The target was an ASCH domain-containing protein from Hyphomicrobiales. Its site combined an exposed loop rich in aromatic rings with neighbouring helices and strands, and the binder was a nanobody (VHH).

Target sequence: MDDLPKLALSIRQPWAWAILHAGKPVENRSWSTNLRGPICIHAAKGMTMAEYAETRQFVWSLGIKDIPAFDAIRRGGIIGVADLVDVVTHHPSPWFFGPYGFVLANPRAVPFISVKGALGLFDWRKNLEISPC

Starting nanobody: QGQLVESGGGLVQPGGSLRLSCADAGDISIISLMAWYRQAPGKERELVARITSGDSTYYADFVKGRFTISRDNAKSTLYLQMNSLKPEDTAMYYCARYDLVDGFISGTYWGQGTRVTVSA

Backbone model:
């Protein structure tokens, strides 16, 4: 926990899973940033069955069959880390939709940390629940 | 909401060419993320080619430089130029338009498809 990056990016499932486990090298955003370096991959809480089904069809169309089931996929917390190495407006990956692609390298899964997400690149430790003692 | 209508399919001999067209029959622009898919009998639908609003393209490995996706925004038309056709390219070909939200696909609109048959 203390060695994890300060900033996180909240990404809806199963797209966050795909970064860590299916070779998705780029995250699509309507906004750009000059920030670079290690970030946490936060799995957003929201996912409807319709959204899951759409994503599964897309993932299947790429020949990838091992997408987790709707009820098995972890949501609402940090699931991994990656390096934000570039922000591009063109990328050859089938995962790139644009208009901006956040190019991610060295994806690595980490133990789940339940935490609320936020917009943009956010300091996830500020969103940790404080347990009463 | 628009409807996508494909055309240009047909019967062609191996080595032949076809140009598929996809027009949006509704009031909506085709300046968006769009793709061509195909589905052969008894097989799952597979991605053929994709084009972003910024004209970045992707092609499935089986295309091997034989197909070209393009878009004419003035005519609201998506194209797939298919050259050097093989019997393995026999399938129903579908045009798709994606509804995007930051970081994910929220929906997909499909055409009815156009049939391509490549036979000796």
């Amino acid at each position: 926990m203390d060695d994890l990056p300060k900033l996180a990016l909240s990404i809806r499932q199963p797209w966050a899973w795909a970064i860590l486990h299916a070779g998705k090298p780029v995250e699509n955003r309507s906004w750009s940033t000059n920030l670079r370096g290690p970030i946490c991959i936060h799995a957003a809480k929201g996912m409807t069955m319709a959204e899951y089904a759409e994503t599964r069809q897309f993932v299947w169309s790429l020949g990838i069959k091992d997408i987790p089931a709707f009820d098995a996929i972890r949501r609402g917390g940090i699931i991994g880390v990656a390096d934000l190495v570039d922000v591009v407006t063109h990328h050859p990956s089938p995962w790139f939709f644009g208009p901006y692609g956040f190019v991610l390298a060295n994806p690595r899964a980490v133990p789940f940390i339940s935490v609320k997400g936020a917009l943009g690149l956010f300091d996830w430790r500020k969103n940790l629940e404080i347990s009463p003692c | 909401q628009g409807q996508l209508v494909e055309s240009g399919g047909g019967l062609v001999q191996p080595g032949g060419s076809l140009r598929l067209s996809c027009a949006d029959a509704g009031d909506i622009s085709i300046i968006s993320l769009m793709a061509w898919y195909r589905q052969a009998p008894g097989k799952e639908r597979e991605l053929v080619a994709r084009i972003t609003s910024g004209d970045s393209t992707y092609y499935a490995d089986f295309v091997k430089g034989r197909f070209t996706i393009s878009r004419d925004n003035a005519k609201s038309t998506l194209y797939l130029q298919m050259n050097s056709l093989k019997p393995e390219d026999t399938a129903m070909y579908y045009c798709a338009r994606y509804d995007l939200v930051d970081g994910f696909i929220s929906g997909t609109y499909w055409g009815q498809g156009t049939r391509v048959t490549v036979s000796a």

Numbering runs sequentially along each chain, not by an antibody scheme. The structures and every rise or fall in binding came from computation, and none was checked by experiment.

At the start, the binder's CDR2 lay along the target loop from H91 to F97. CDR3 reached target R12, W15, F58 and the stretch from N28 to S30, while the framework met target S61 and K65.

The first mutant, I105D, replaced a CDR3 isoleucine that nestled among target W15, F58 and F97. Predicted binding was far weaker than for the starting design, and no reliable complex emerged. The likely cause was that a charged aspartate, which needs water or polar partners, made a poor substitute for a greasy side chain among aromatic rings.

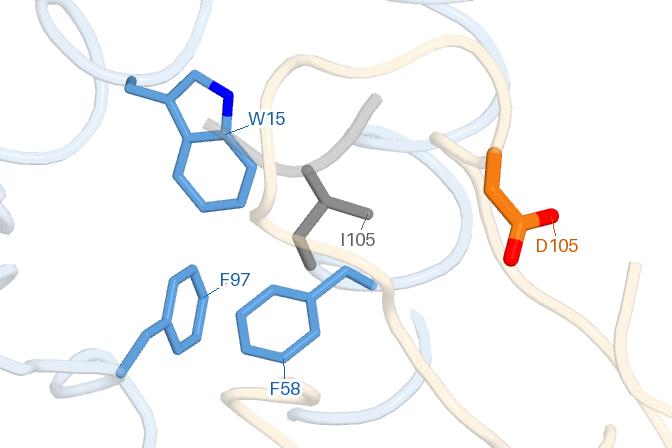
I105D laid onto the earlier pose beside target W15, F58 and F97, with the old side chain gray, the new one orange and target residues blue. Throughout, dashed lines are the polar contacts of just the one model drawn; the text follows the consensus of the predictions, so the two can differ.

R50W+T52F+S56K reworked CDR2. Binder R50 had hydrogen-bonded to the backbone of target S93, P94 and F96, T52 had rested on target F96 and F97, and S56 had touched F96 and bonded to the target H91 backbone. Computed binding went down sharply. With no trustworthy pose, no single swap could be blamed, although lost backbone bonds and added bulk were both plausible causes.

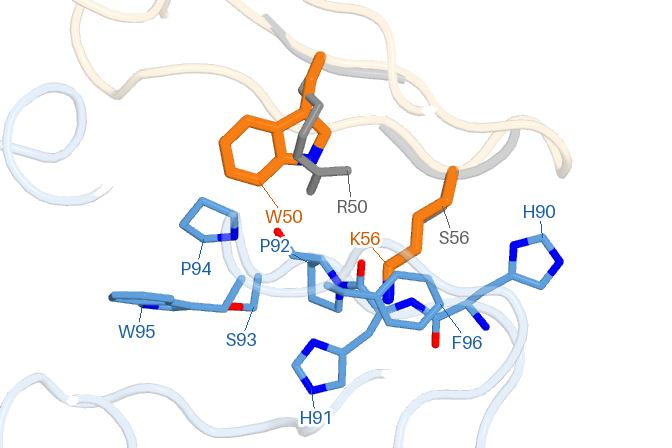
R50W and S56K laid onto the earlier pose, along target H90 to F96.

In CDR3, D102L+G103D+I105W altered the aspartate that met target R29 and S30, the glycine whose backbone paired with target N28, and the isoleucine among the aromatic rings. The combination was expected to reduce affinity greatly. The binder could not be placed with confidence; tryptophan may have been too large for its niche, but the swaps were not separated.

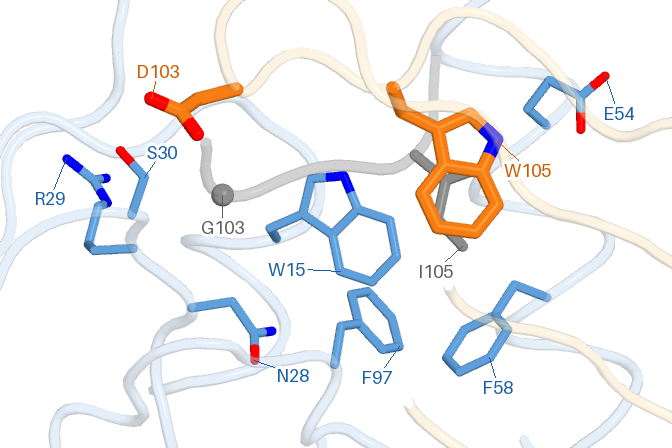
I105W and G103D laid onto the earlier pose, near target W15, N28, F58 and F97.

S56I changed only the CDR2 serine that touched target F96 and bonded to the H91 backbone. Predicted binding was weaker. Isoleucine merely grazed H91, and binder T52 lost its contact with target F96 and F97. A branched side chain with no hydroxyl probably loosened the fit of the whole CDR.

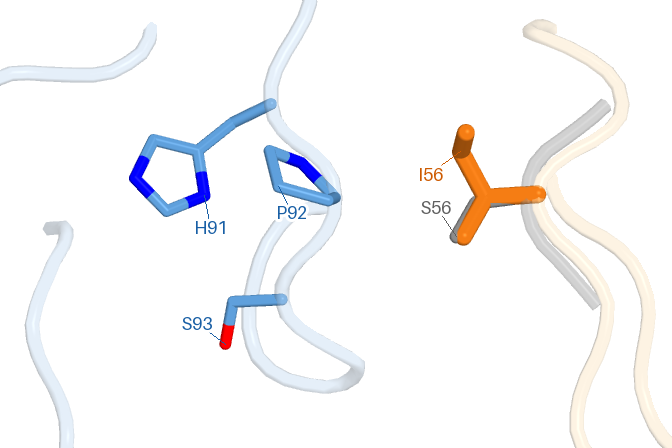
S56I near target H91, P92 and S93, with the old binder laid onto the new pose.

G54K gave a side chain to a CDR2 glycine that only brushed target H90. Computed binding stayed about level, so the starting design remained the best design so far. The lysine leaned on target T89, and binder D102 gained a hydrogen bond to target W31, apparently to little net effect.

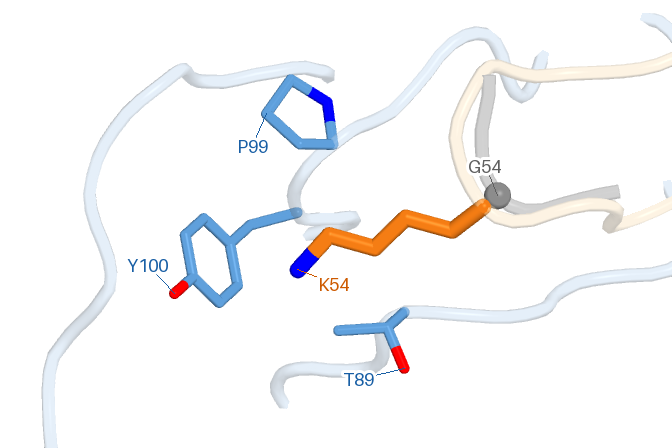
G54K with target T89, P99 and Y100.

L33P replaced the CDR1 leucine that lay against target F97. This swap was expected to enhance affinity and was carried forward. Proline kept the F97 contact, binder Y98 joined it there, and binder Y58 reached target P92, although binder R50 let go of target P94. The benefit may have come from the way neighbouring residues resettled.

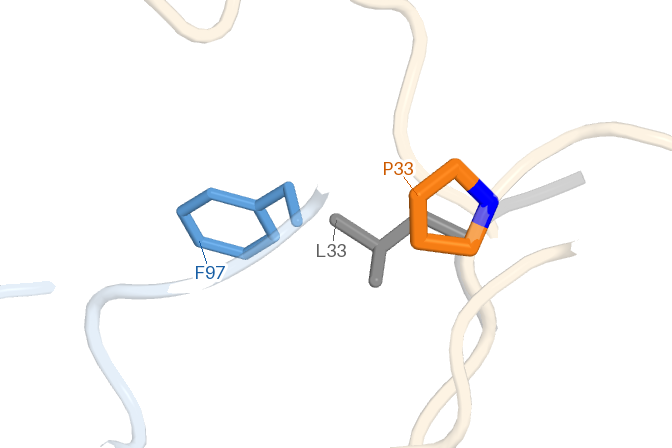
L33P beside target F97.

On that background, S56L replaced the serine that now touched target H90 and F96 while bonding to the H91 backbone. Computed binding dropped steeply. Leucine kept only H90, binder R50 lost its bond to target S93, and framework L47 came away from target S61 and L62. Together with S56I, this suggested that the position needed a small hydrogen-bonding side chain.

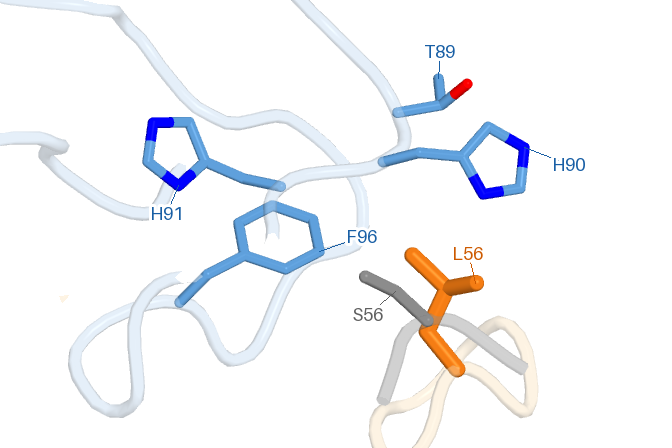
S56L with target T89, H90, H91 and F96.

Y98R put arginine in place of the CDR3 tyrosine resting on target F97. Predicted binding was much weaker, and the model found no dependable arrangement of the pair. A long, positively charged side chain was probably hard to accommodate beside this hydrophobic patch.

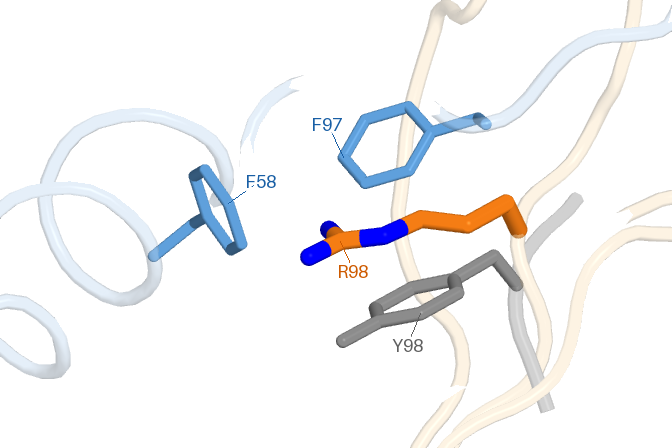
Y98R near target F58 and F97.

F104Y added a hydroxyl to the CDR3 ring that lay against target R12, W15 and E51. Computed binding went up, and the mutant became the best design so far. Tyrosine stayed against R12 and W15 and formed hydrogen bonds to target E27, R29 and the R12 backbone. Satisfying these polar groups seemed to outweigh the loosening of binder D102 from target R29 and S30.

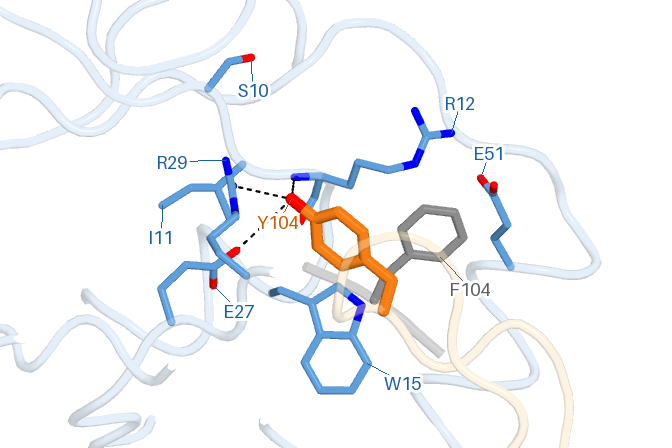
F104Y among target R12, W15, E27, R29 and E51.

D102N removed the charge from that CDR3 aspartate, which by then only skimmed target N28, R29 and S30. Predicted binding was essentially unchanged, and the swap was not kept. Asparagine made just a glancing contact with N28, consistent with a position at the margin of the interface.

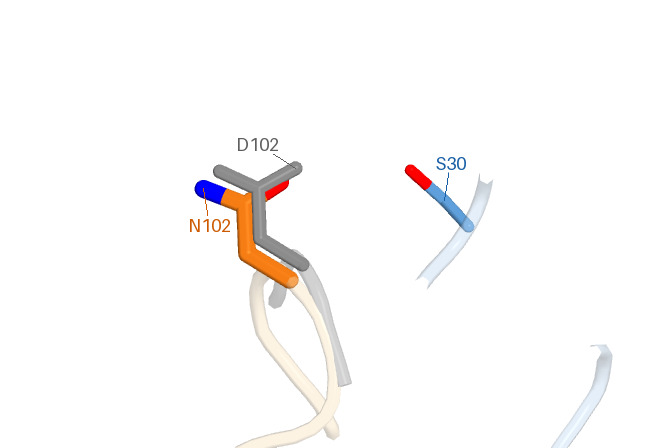
D102N beside target S30.

P33L+Y98H+G107R restored the CDR1 leucine and changed two CDR3 residues. Binder P33 and Y98 had both touched target F97, while G107 had hardly reached target E54. Predicted binding was stronger, and all three swaps were carried forward along with Y104. L33 sat on F97, H98 had no lasting target contact, R107 only brushed E54, and the salt bridge from binder E44 to target K65 disappeared. These contacts did not explain the gain, and no one swap could be credited.

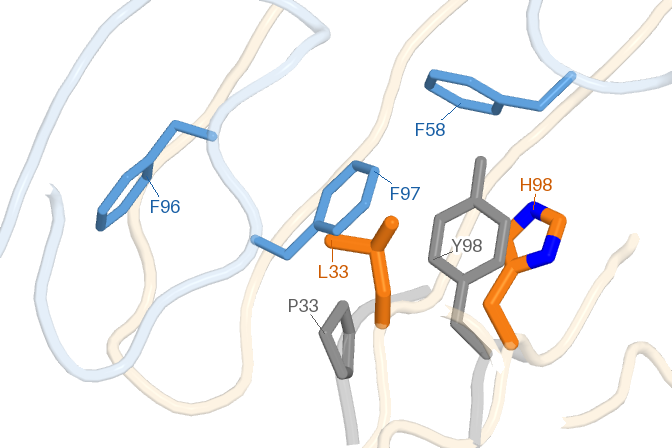
P33L and Y98H with target F58, F96 and F97.

Y58V exchanged the CDR2 tyrosine that stretched across target P92, S93 and P94. It was expected to reduce affinity by a wide margin. Valine reached only P94, and binder R50 shifted toward target P94 and F97, giving up its bonds to the H91 and S93 backbone. Aromatic rings stack well on prolines, and this one probably also kept CDR2 aligned with the loop.

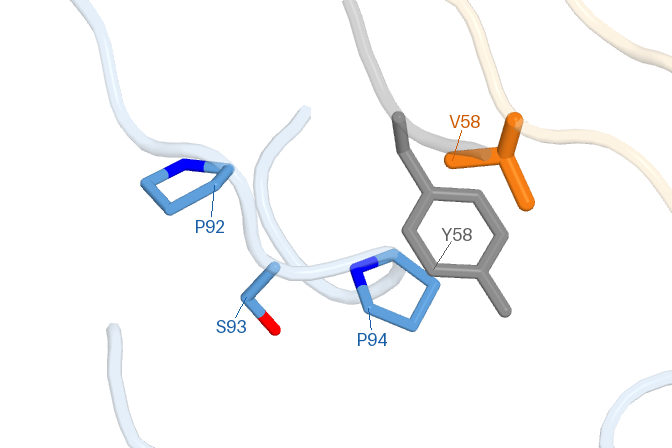
Y58V against target P92, S93 and P94.

G103E replaced a CDR3 glycine in faint contact with target N28, F97 and G98. Computed binding hardly moved, and glycine was retained. The glutamate lay against target N28, R29, S30 and P99, but the cost of taking water away from a charged group may have cancelled the extra contact.

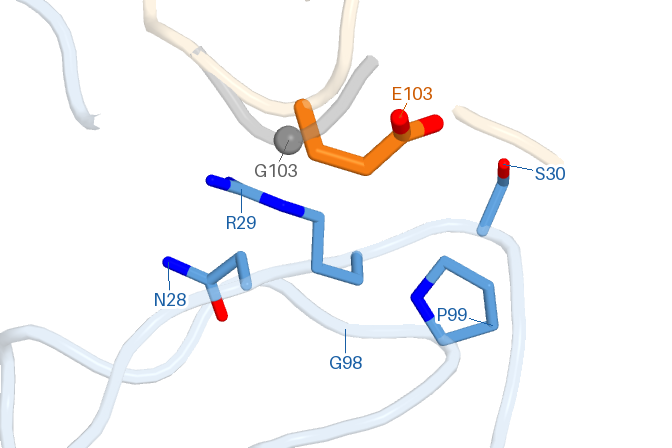
G103E with target N28, R29, S30 and P99.

G54S changed the CDR2 glycine whose backbone now hydrogen-bonded to target H90. Expected affinity was about the same, leaving the best design so far in place. Serine kept that bond and added one to the target T89 backbone, and binder E44 regained its salt bridge with target K65. As with lysine here, reaching T89 seemed to be worth little.

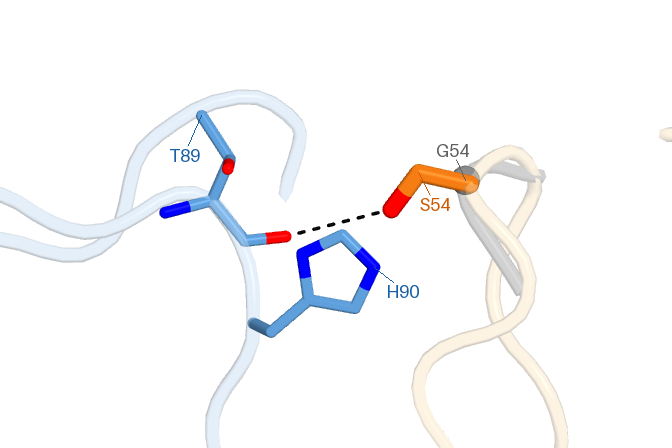
G54S beside target T89 and H90.

G54R+D55F+L100F altered the same glycine, its neighbour that just grazed target H90, and a CDR3 leucine lying on target F97. Computed binding went down. R54 lacked the backbone bond to H90, F55 remained peripheral, and F100 spread over target F97, G98 and P99. Binder D102 and G103 re-engaged target N28 to S30, while binder Y104 lost its hydrogen bonds. That trade may have been costly, though the swap responsible was not isolated.

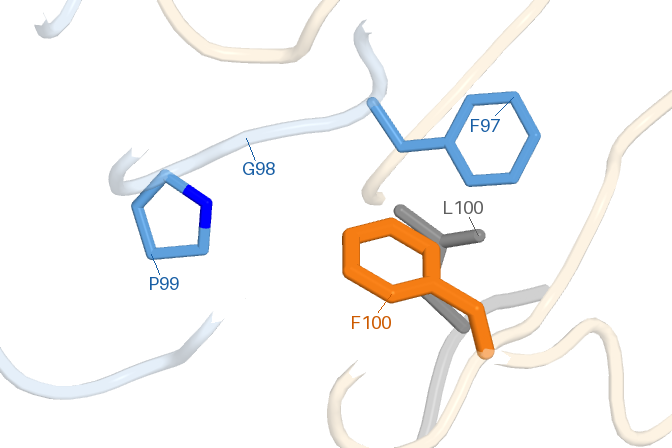
L100F with target F97, G98 and P99.

D102N was then made on the design carrying H98 and R107, where the aspartate only lightly touched target N28. Predicted binding held steady, and the swap was set aside. Asparagine touched N28 just as lightly, again suggesting that the charge mattered little here.

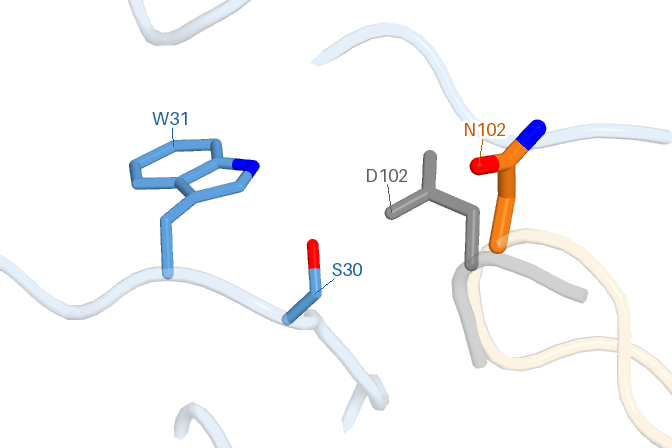
D102N near target S30 and W31.

The best design overall was Y98H+F104Y+G107R, with position 33 back at its original leucine. Its predicted binding was far stronger than that of the start, and its interface was modelled with confidence.

Final nanobody: QGQLVESGGGLVQPGGSLRLSCADAGDISIISLMAWYRQAPGKERELVARITSGDSTYYADFVKGRFTISRDNAKSTLYLQMNSLKPEDTAMYYCARHDLVDGYISRTYWGQGTRVTVSA

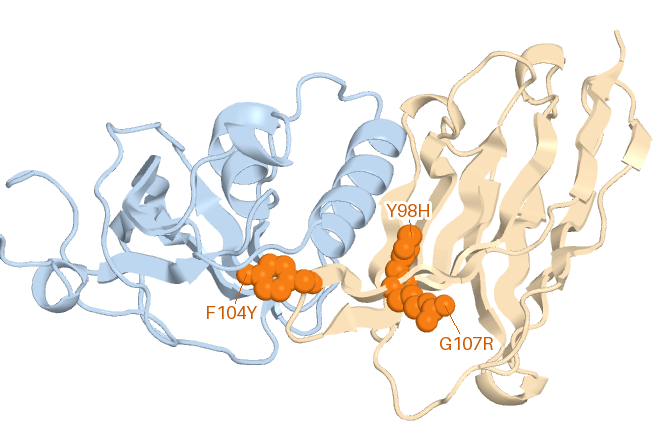
The whole final complex, with the target pale blue, the binder pale orange and the side chains that differ from the start as orange spheres.

Taken together, the predictions favored a binder that covered the target's aromatic patch with hydrophobic side chains: I105 among target W15, F58 and F97, with binder L33, T52 and L100 also around F97. At binder position 104 they favored tyrosine, whose ring lay on target R12 and W15 while its hydroxyl could reach E27 and R29. Binder H98 and R107 were favored only as part of a set.

Along the target loop, the predictions favored a small serine at binder position 56 and a broad aromatic ring at 58, with R50 bonding to the exposed backbone. Single swaps at binder positions 54, 102 and 103 made little computed difference, even when they added contacts. The changes to avoid, by these predictions, were aspartate at 105, arginine at 98, larger hydrophobic side chains at 56, a short one at 58, and combinations that crowded CDR2 or disturbed the hydrogen bonds of Y104.